Mutating a nanobody against a molybdenum-binding transcriptional regulator

The target is a molybdenum-binding transcriptional regulator from Hypericibacter.

Target sequence, possibly a single domain of the protein: MTTAPARHRSASKGPVSEPLSSLKSKHELAIRLTLAPGLMIGPGKIALLENVRTEGSISAAARAMGMSYKRAWELVDEMNSTFTKPPVVTTKGGKTGGGALLSDIGLELIRAYRALEEASLRNFHTQFADLRPQLRKRAARG

Starting nanobody, numbered sequentially along the chain: QVQLQESGGGLVQAGGSLRLSCAASGSIFSDATMGWYRQAPGKQREFVAISNSRGSGYAGSVKGRFTISRDNAKNTVYLQMNSLEPEDTAVYYCNVSQRGKDYWGQGTQVTVSA

The predicted pose of the binder on its target:
């Protein structure tokens, strides 16, 4: 009865289930935005931007994600051709893959996307609270 | 309330050099992004270079030939353009971005003759 503490671990009607607080909950929601015709931003492009920011080069970002260098550059080219100011720019001194940094557009894209993702994930768990008990249990795999 | 004035454009022969300047008036924050863009006739405006708190970045077509620098005491950003080619012919625009706002200059013409 005074298990109110456990009840308000999430403070919502019907406590947030365990998946929201774990690494697994990151895989419950994938958002793909169509910002304009032919302009799509999803988890892969955002992760690439974040890794460029952290690693300081496109080649290092690709390695950190297990993505080929060619693929990483294709995604960067796509984003850079889509915005009036490029999200990713290269620096002097780089070699193969070169040094890279994010412009203000690149940083804002990450911020806005992750803010939307966070809000959406919270709302997903709230809106689907009554549906979760209706999910069929999976048969055990032999 | 930022106003930008470009200068230093003109006519130069291929292989030559030119230095563009952009003086900003008004309040410029130290973490502002300052940069250069260009637009050739019949083309969309394209990125050339930026300088922000993390460093300087360049378009692939100008990397190694152009250098952006800034003098915060004068609220001025520069573009040193070396090894100029006819394909560099364009109107060059200064840009300052801060606090979610963009400011643009009126542009300066750079013409590179063969």
């Amino acid at each position: 009865m005074t298990t109110a503490p456990a009840r308000h671990r999430s403070a919502s009607k019907g406590p947030v289930s365990e998946p929201l607080s774990s690494l697994k909950s990151k895989h419950e929601l994938a958002i793909r935005l169509t910002l304009a015709p032919g302009l799509m931003i999803g988890p892969g492009k955002i992760a690439l931007l974040e890794n460029v920011r952290t690693e300081g080069s496109i080649s290092a970002a690709a390695r950190a994600m297990g993505m080929s260098y060619k693929r990483a550059w294709e995604l960067v080219d796509e984003m850079n051709s889509t915005f009036t100011k490029p999200p990713v720019v290269t620096t002097k001194g780089g070699k193969t893959g070169g040094g890279a940094l994010l412009s203000d557009i690149g940083l804002e894209l990450i911020r806005a996307y992750r803010a939307l993702e966070e809000a959406s994930l919270r709302n997903f768990h709230t809106q689907f609270a009554d549906l979760r008990p209706q999910l069929r249990k999976r048969a055990a795999r032999g | 309330q930022v106003q930008l004035q470009e200068s230093g454009g003109g006519l130069v022969q291929a292989g030559g050099s030119l230095r563009l300047s952009c003086a900003a008036s008004g309040s410029i924050f130290s973490d502002a992004t300052m940069g250069w863009y260009r637009q050739a006739p019949g083309k969309q405006r394209e990125f050339v270079a930026i300088s922000n708190s993390r460093g300087s970045g360049y378009a692939g077509s100008v990397k190694g030939r152009f250098t952006i620098s800034r003098d915060n005491a004068k609220n001025t950003v520069y573009l040193q353009m070396n090894s100029l080619e006819p394909e560099d012919t364009a109107v060059y625009y200064c840009n300052v971005s801060q606090r979610g706002k963009d400011y643009w200059g009126q542009g300066t013409q750079v013409t590179v003759s063969a």

All structures and mutation effects here come from computer predictions, not from measurements.

The first candidate carries T33H in the nanobody's CDR1, where the threonine hydrogen-bonds to the target's D104. It comes out far behind the starting design in the prediction, and the two chains no longer settle into a reliable arrangement. A threonine hydroxyl is a compact partner for a carboxylate. Histidine can also donate a hydrogen bond, but its ring is probably too bulky to do so from the same spot. The starting design remains the current lead.

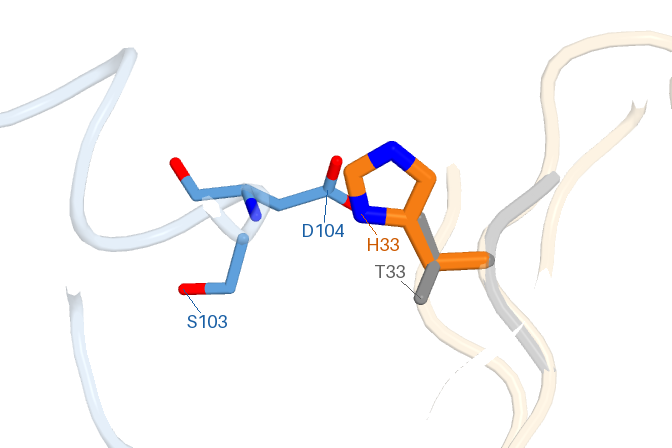
T33H, overlaid on the starting pose, near target S103 and D104, with the old side chain in gray, the new one in orange and target residues in blue. In every panel, a dashed line is a polar contact in that particular model; the text follows the consensus of the predictions, so the two can differ.

N95R changes a CDR3 asparagine that only grazes the target's K85. The prediction puts this candidate well behind, with no dependable placement on the target. Arginine brings a long, positively charged side chain next to a lysine, so both repulsion and crowding are plausible causes.

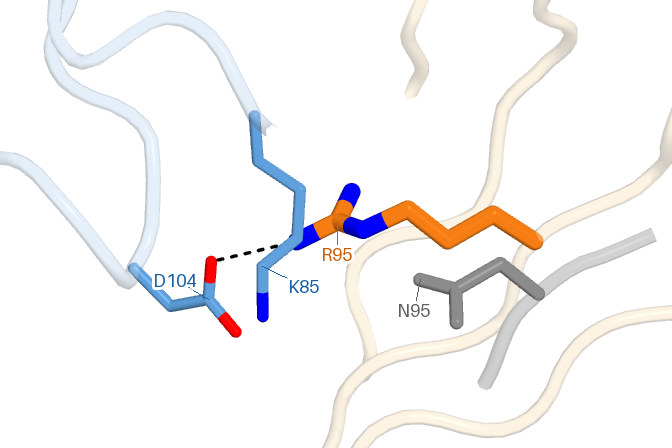
N95R with target K85 and D104.

N52Q and Y58Q are made together in CDR2. N52 hydrogen-bonds to the backbone of target L102, while Y58 pairs its backbone with that of target T90 and rests against target K92. The pair comes out far behind, and its position on the target is uncertain. The extra methylene of glutamine could make residue 52 overshoot its backbone partner, but the effect cannot be separated from the change at 58.

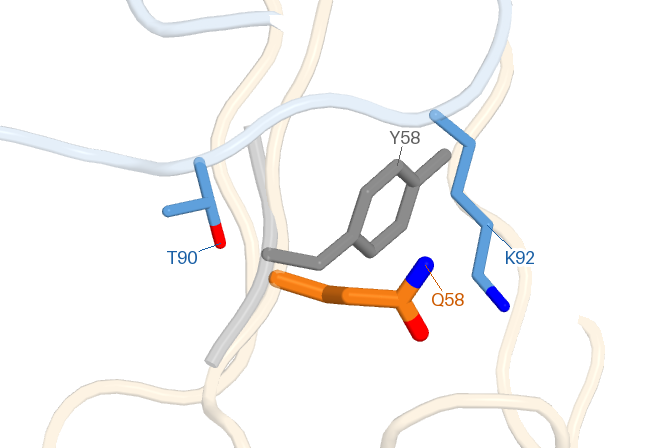
Y58Q with target T90 and K92.

The next candidate combines T33Y in CDR1 with D102R in CDR3. These replace the nanobody's hydrogen-bond partner for target D104 and its salt-bridge partner for target K85. In the prediction it falls a long way behind the current lead and yields no trustworthy complex. Either mutation could be responsible: tyrosine holds its hydroxyl much farther out than threonine does, and arginine turns an attraction to the lysine into a likely repulsion.

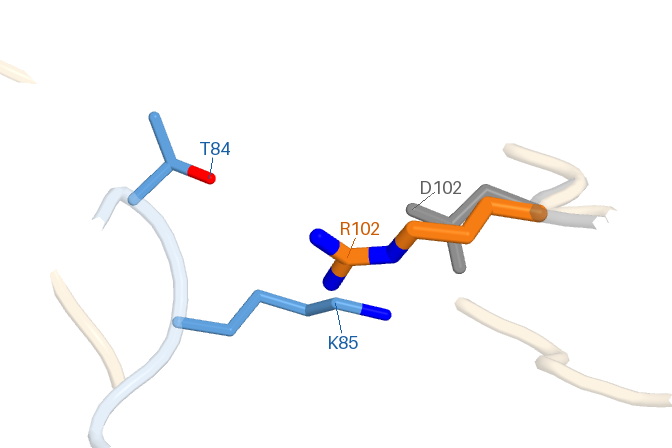
D102R, overlaid on the starting pose, with target T84 and K85.

D102I alters that same CDR3 aspartate, the one paired with target K85, on its own. This candidate also comes out far behind, without a well-defined docking. Isoleucine adds no opposing charge, so the result suggests that giving up the carboxylate is costly in itself. A hydrocarbon side chain offers nothing to the charged tip of a lysine.

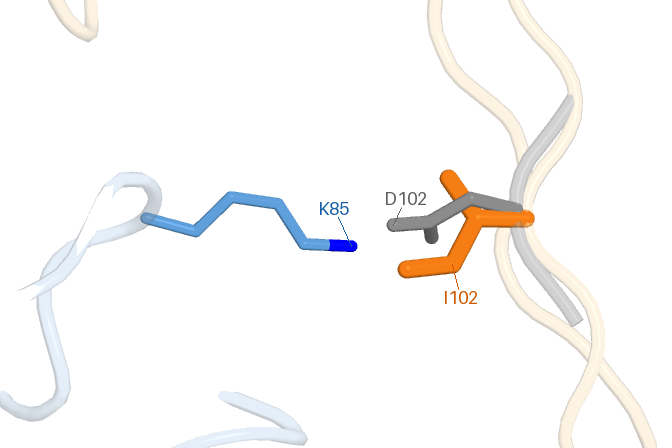
D102I, overlaid on the starting pose, beside target K85.

G57A in CDR2 is paired with Q98N in CDR3. The glycine lies lightly against target V89, T90 and T91, and the glutamine makes no consistent contact with the target. Together they land far behind in the prediction, and the interface is left unresolved. Position 57 is the more natural suspect, since even a methyl group might hold the neighboring Y58 backbone away from the target strand. This candidate does not rule out an effect of Q98N on the shape of CDR3.

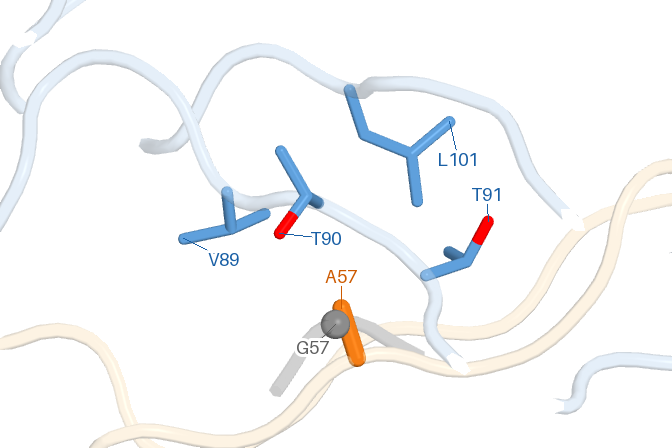
G57A with target V89, T90, T91 and L101.

Y58D replaces the CDR2 tyrosine that makes backbone hydrogen bonds with target T90 and leans on target K92. The prediction leaves it far behind the current lead, with no clear binding geometry. An aspartate near a lysine might look attractive, and the contacts do not explain the loss. One possibility is that aspartate, which is poorly suited to β-strands, unsettles the backbone pairing.

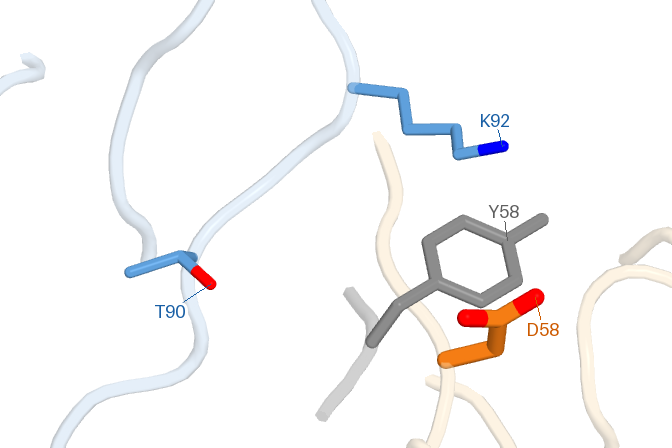
Y58D with target T90 and K92.

I50L and Y58G come next, both in CDR2. I50 packs against target V89 and S103, and Y58 lies along target T90 and K92. This candidate comes out about level with the current lead and is not carried forward. L50 still meets V89 but no longer S103. G58 keeps the backbone-to-backbone hydrogen bond with T90, while the packing on K92 disappears, as does a hydrogen bond from the nanobody's framework T67 to that lysine. At least alongside L50, the aromatic ring is dispensable, which suggests that the main chain does the essential work at position 58.

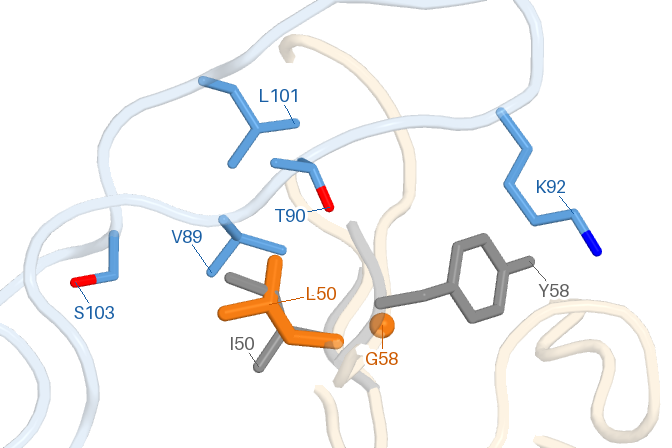
Y58G and I50L with target V89, T90, K92, L101 and S103.

T33I returns to the CDR1 threonine that hydrogen-bonds to target D104. It finishes far behind in the prediction, and no convincing complex forms. Isoleucine branches at the same carbon as threonine, but it is larger and cannot donate a side-chain hydrogen bond. Taken with histidine and tyrosine, this points to a position that prefers something small and polar beside the aspartate.

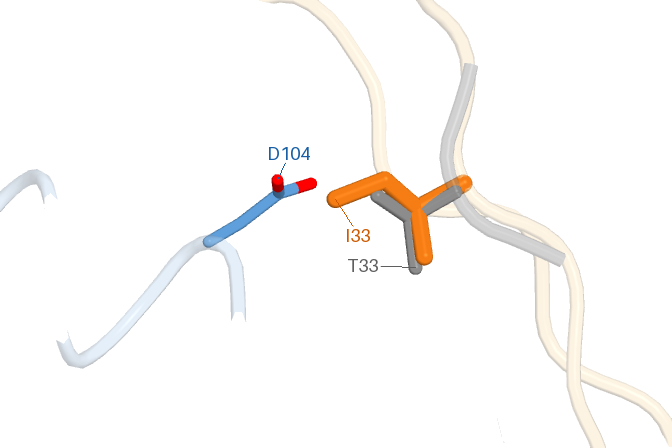
T33I, overlaid on the starting pose, beside target D104.

G55A in CDR2 is combined with N95D in CDR3. The glycine just brushes target L101, and the asparagine is in marginal contact with target K85. The candidate comes out far behind, with the nanobody's placement in doubt. An aspartate might have been expected to suit the lysine, but it would also add negative charge near the nanobody's D102 and the target's D104. Alternatively, the CDR2 turn may need its glycine. The two explanations cannot be told apart here.

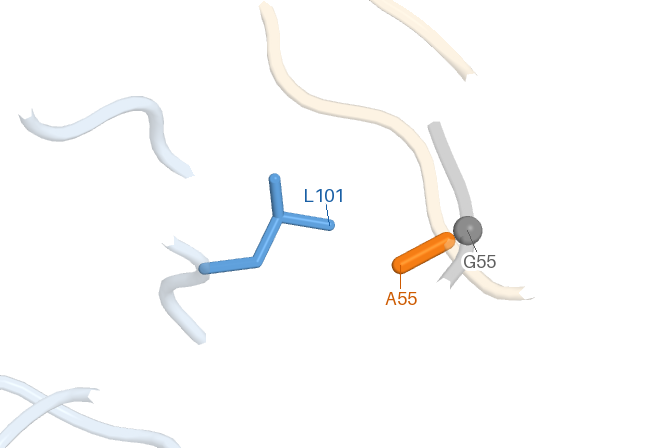
G55A, overlaid on the starting pose, beside target L101.

G57Y puts an aromatic ring on the CDR2 glycine that skims target V89, T90 and T91. The prediction places it far behind and finds no settled way to dock it. The glycine's light contact may mean that its backbone already lies close to the target, leaving no cavity for a ring to fill.

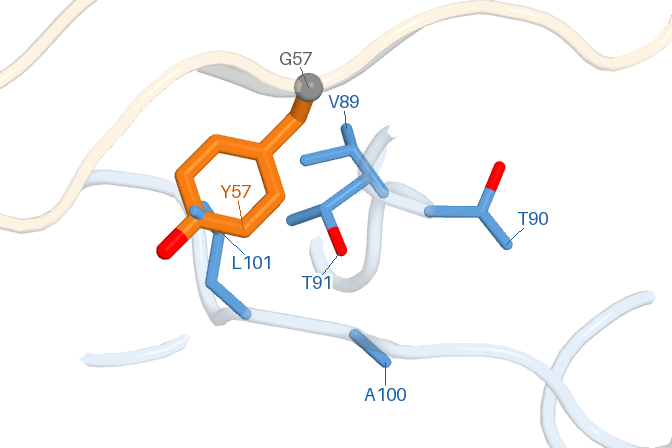
G57Y, overlaid on the starting pose, with target V89, T90, T91, A100 and L101.

G55Y makes the same substitution at the CDR2 glycine on the edge of target L101. It too ends up well behind the current lead, lacking a reliable bound arrangement. Tyrosine could in principle pack on a leucine, but glycines in turns often adopt backbone angles that other residues resist. Distorting this turn could displace the nanobody's N52 and Y58 on either side.

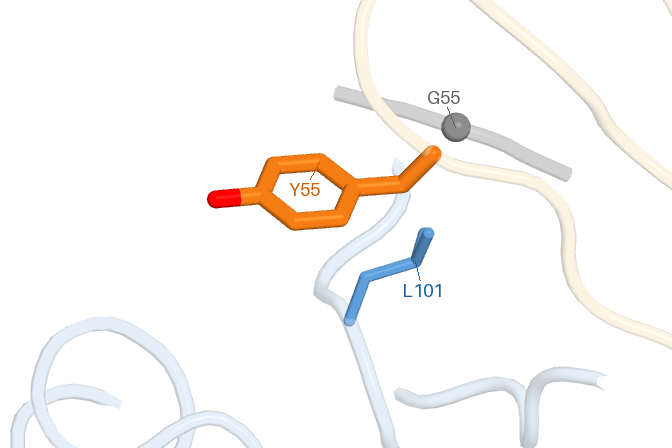
G55Y, overlaid on the starting pose, beside target L101.

G57S adds a small polar side chain where the nanobody's glycine passes over target V89, T90 and T91. In the prediction this candidate trails by a wide margin, and its docking is ambiguous. With serine faring as poorly as tyrosine, the likely problem is having any side chain here, through either lack of room or a change in backbone preference.

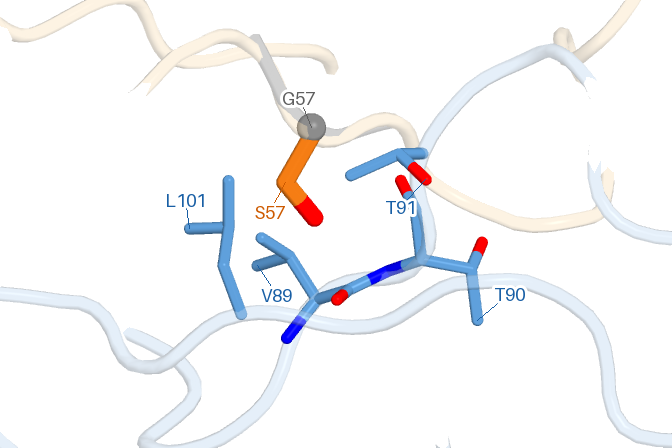
G57S, overlaid on the starting pose, with target V89, T90, T91 and L101.

R54K and G55T change adjacent CDR2 residues. The arginine makes glancing contact with target L101 and L107, and the glycine with L101. The result is a candidate far behind in the prediction, with no credible interface. Lysine preserves the charge at 54, whereas branched threonine is a drastic replacement for a turn glycine. That fits the other losses involving position 55, although R54K is not tested alone.

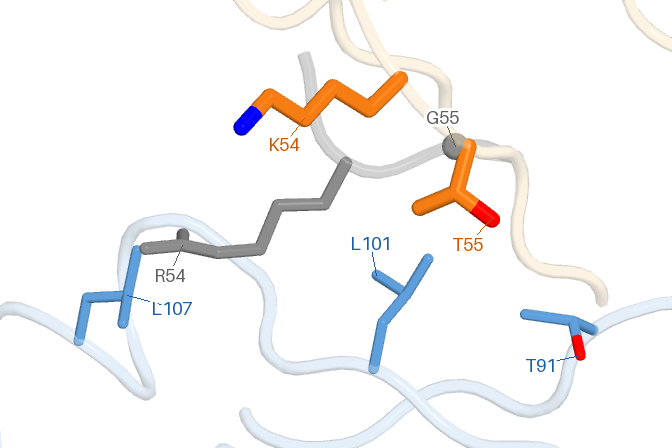
R54K and G55T, overlaid on the starting pose, with target T91, L101 and L107.

S56N in CDR2 is paired with S97A in CDR3. S56 sits at the fringe of target T90, T91 and L101, and S97 hydrogen-bonds to target K85. This candidate comes out far ahead in the prediction and becomes the current lead, so both mutations are carried forward. N56 keeps the same faint contacts, while A97 gives up the bond to K85 and packs against target D104. The nanobody's N95 now hydrogen-bonds to K85, and its T67 loses the bond to target K92. Alanine may let CDR3 seat more snugly while N95 takes over at the lysine, or asparagine may steady the CDR2 turn. Neither mutation is isolated, so the credit belongs to the pair.

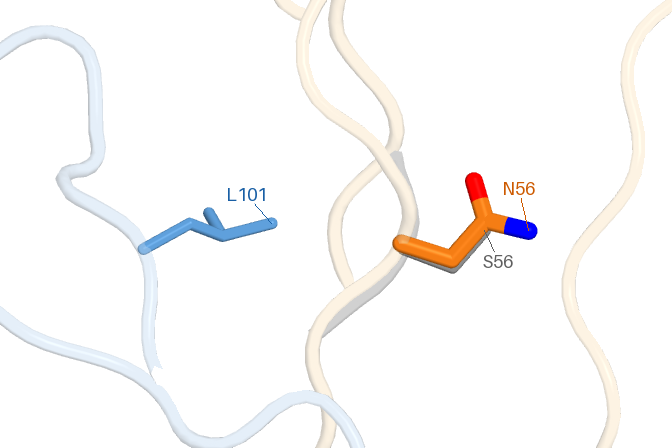
S56N beside target L101.

On this new lead, R54Y in CDR2 is combined with N95T in CDR3. R54 has only slight contact with target L101, and N95 hydrogen-bonds to target K85. The prediction drops the pair far behind, with no consistent fit to the target. Threonine may be too short to reach the lysine as the amide does, and a rigid ring may sit awkwardly at 54. Either could account for the loss.

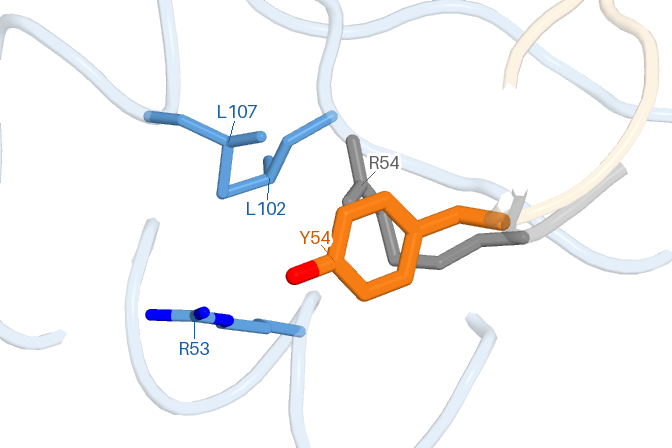
R54Y, overlaid on the current lead's pose, with target R53, L102 and L107.

G57L places a hydrophobic side chain on the CDR2 glycine, which in the current lead lightly touches target V89, T90, T91 and L101. It comes out far behind, and the complex is again poorly defined. The nearby valine and leucine would suit it chemically, but as with the other replacements here, there seems to be no space to use them.

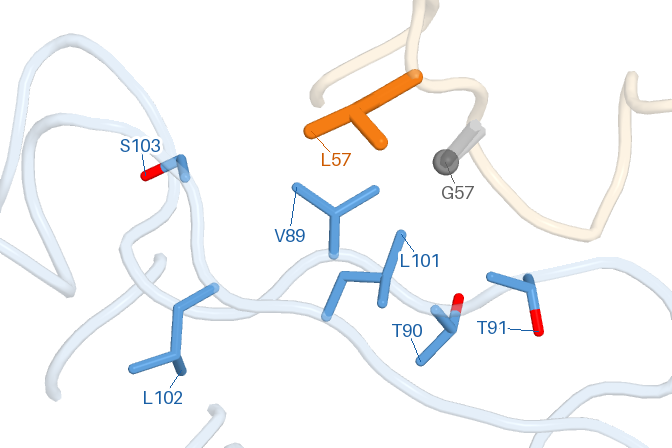
G57L, overlaid on the current lead's pose, with target V89, T90, T91, L101, L102 and S103.

R54Q exchanges the CDR2 arginine, which only grazes target L101, for a neutral amide. The candidate comes out ahead in the prediction and takes over as the current lead. Q54 packs against target L101 and L102 and hydrogen-bonds to the L102 backbone, as the nanobody's N52 does. Glutamine appears to have the right reach to lay its methylenes on the leucines while its amide meets the main chain. Removing a positive charge near the target's R53 may also help.

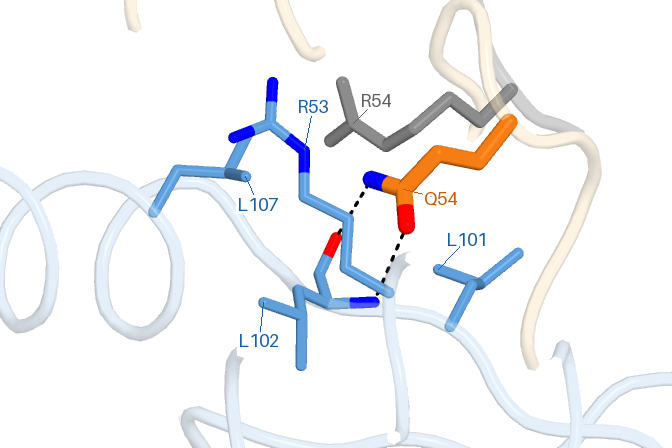
R54Q with target R53, L101, L102 and L107.

The best design overall carries R54Q, S56N and S97A. It comes out far ahead of the starting nanobody in the prediction, and its interface is modelled with confidence.

Final nanobody sequence: QVQLQESGGGLVQAGGSLRLSCAASGSIFSDATMGWYRQAPGKQREFVAISNSQGNGYAGSVKGRFTISRDNAKNTVYLQMNSLEPEDTAVYYCNVAQRGKDYWGQGTQVTVSA

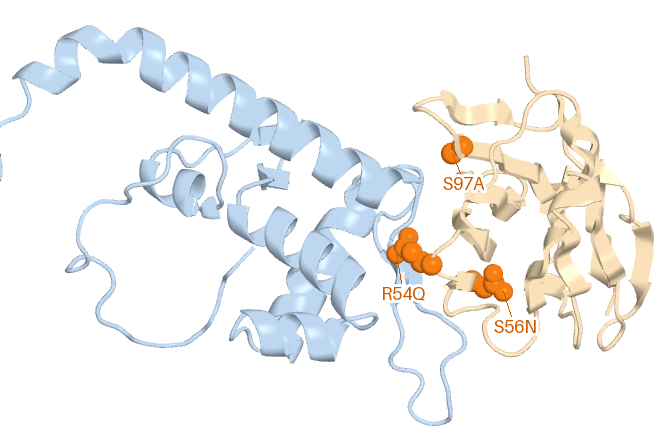
The whole final complex, with the target in pale blue, the nanobody in pale orange and the side chains that differ from the start as orange spheres.

The predictions favor a binder that lays CDR2 closely along the target's strands at V89 to T90 and L101 to L102. The nanobody's residue 58 should keep its backbone pairing with target T90, which seems to matter more than its ring, and aspartate is best avoided there. The amides of N52 and Q54 suit the backbone of target L102. Hydrophobic F47 and I50 cover the patch around target P86, V89 and L101, with leucine tolerated at 50 in the one combination tried. Nanobody positions 55 and 57 are best left as glycine, since every candidate that gives either a side chain falls far behind.

Around target K85, the predictions favor an acidic residue at nanobody position 102 and a neutral amide at 95, with the nanobody's Y37 and W104 packed against the lysine. Added positive charge there is disfavored, as is a hydrophobic replacement for the aspartate. Near target D104, they favor small side chains: alanine at 97, tested only together with N56, and threonine at 33, where every larger replacement falls behind, although its hydrogen bond is not evident in the final model. Overall, the predictions favor compact side chains and well-placed amides over added bulk.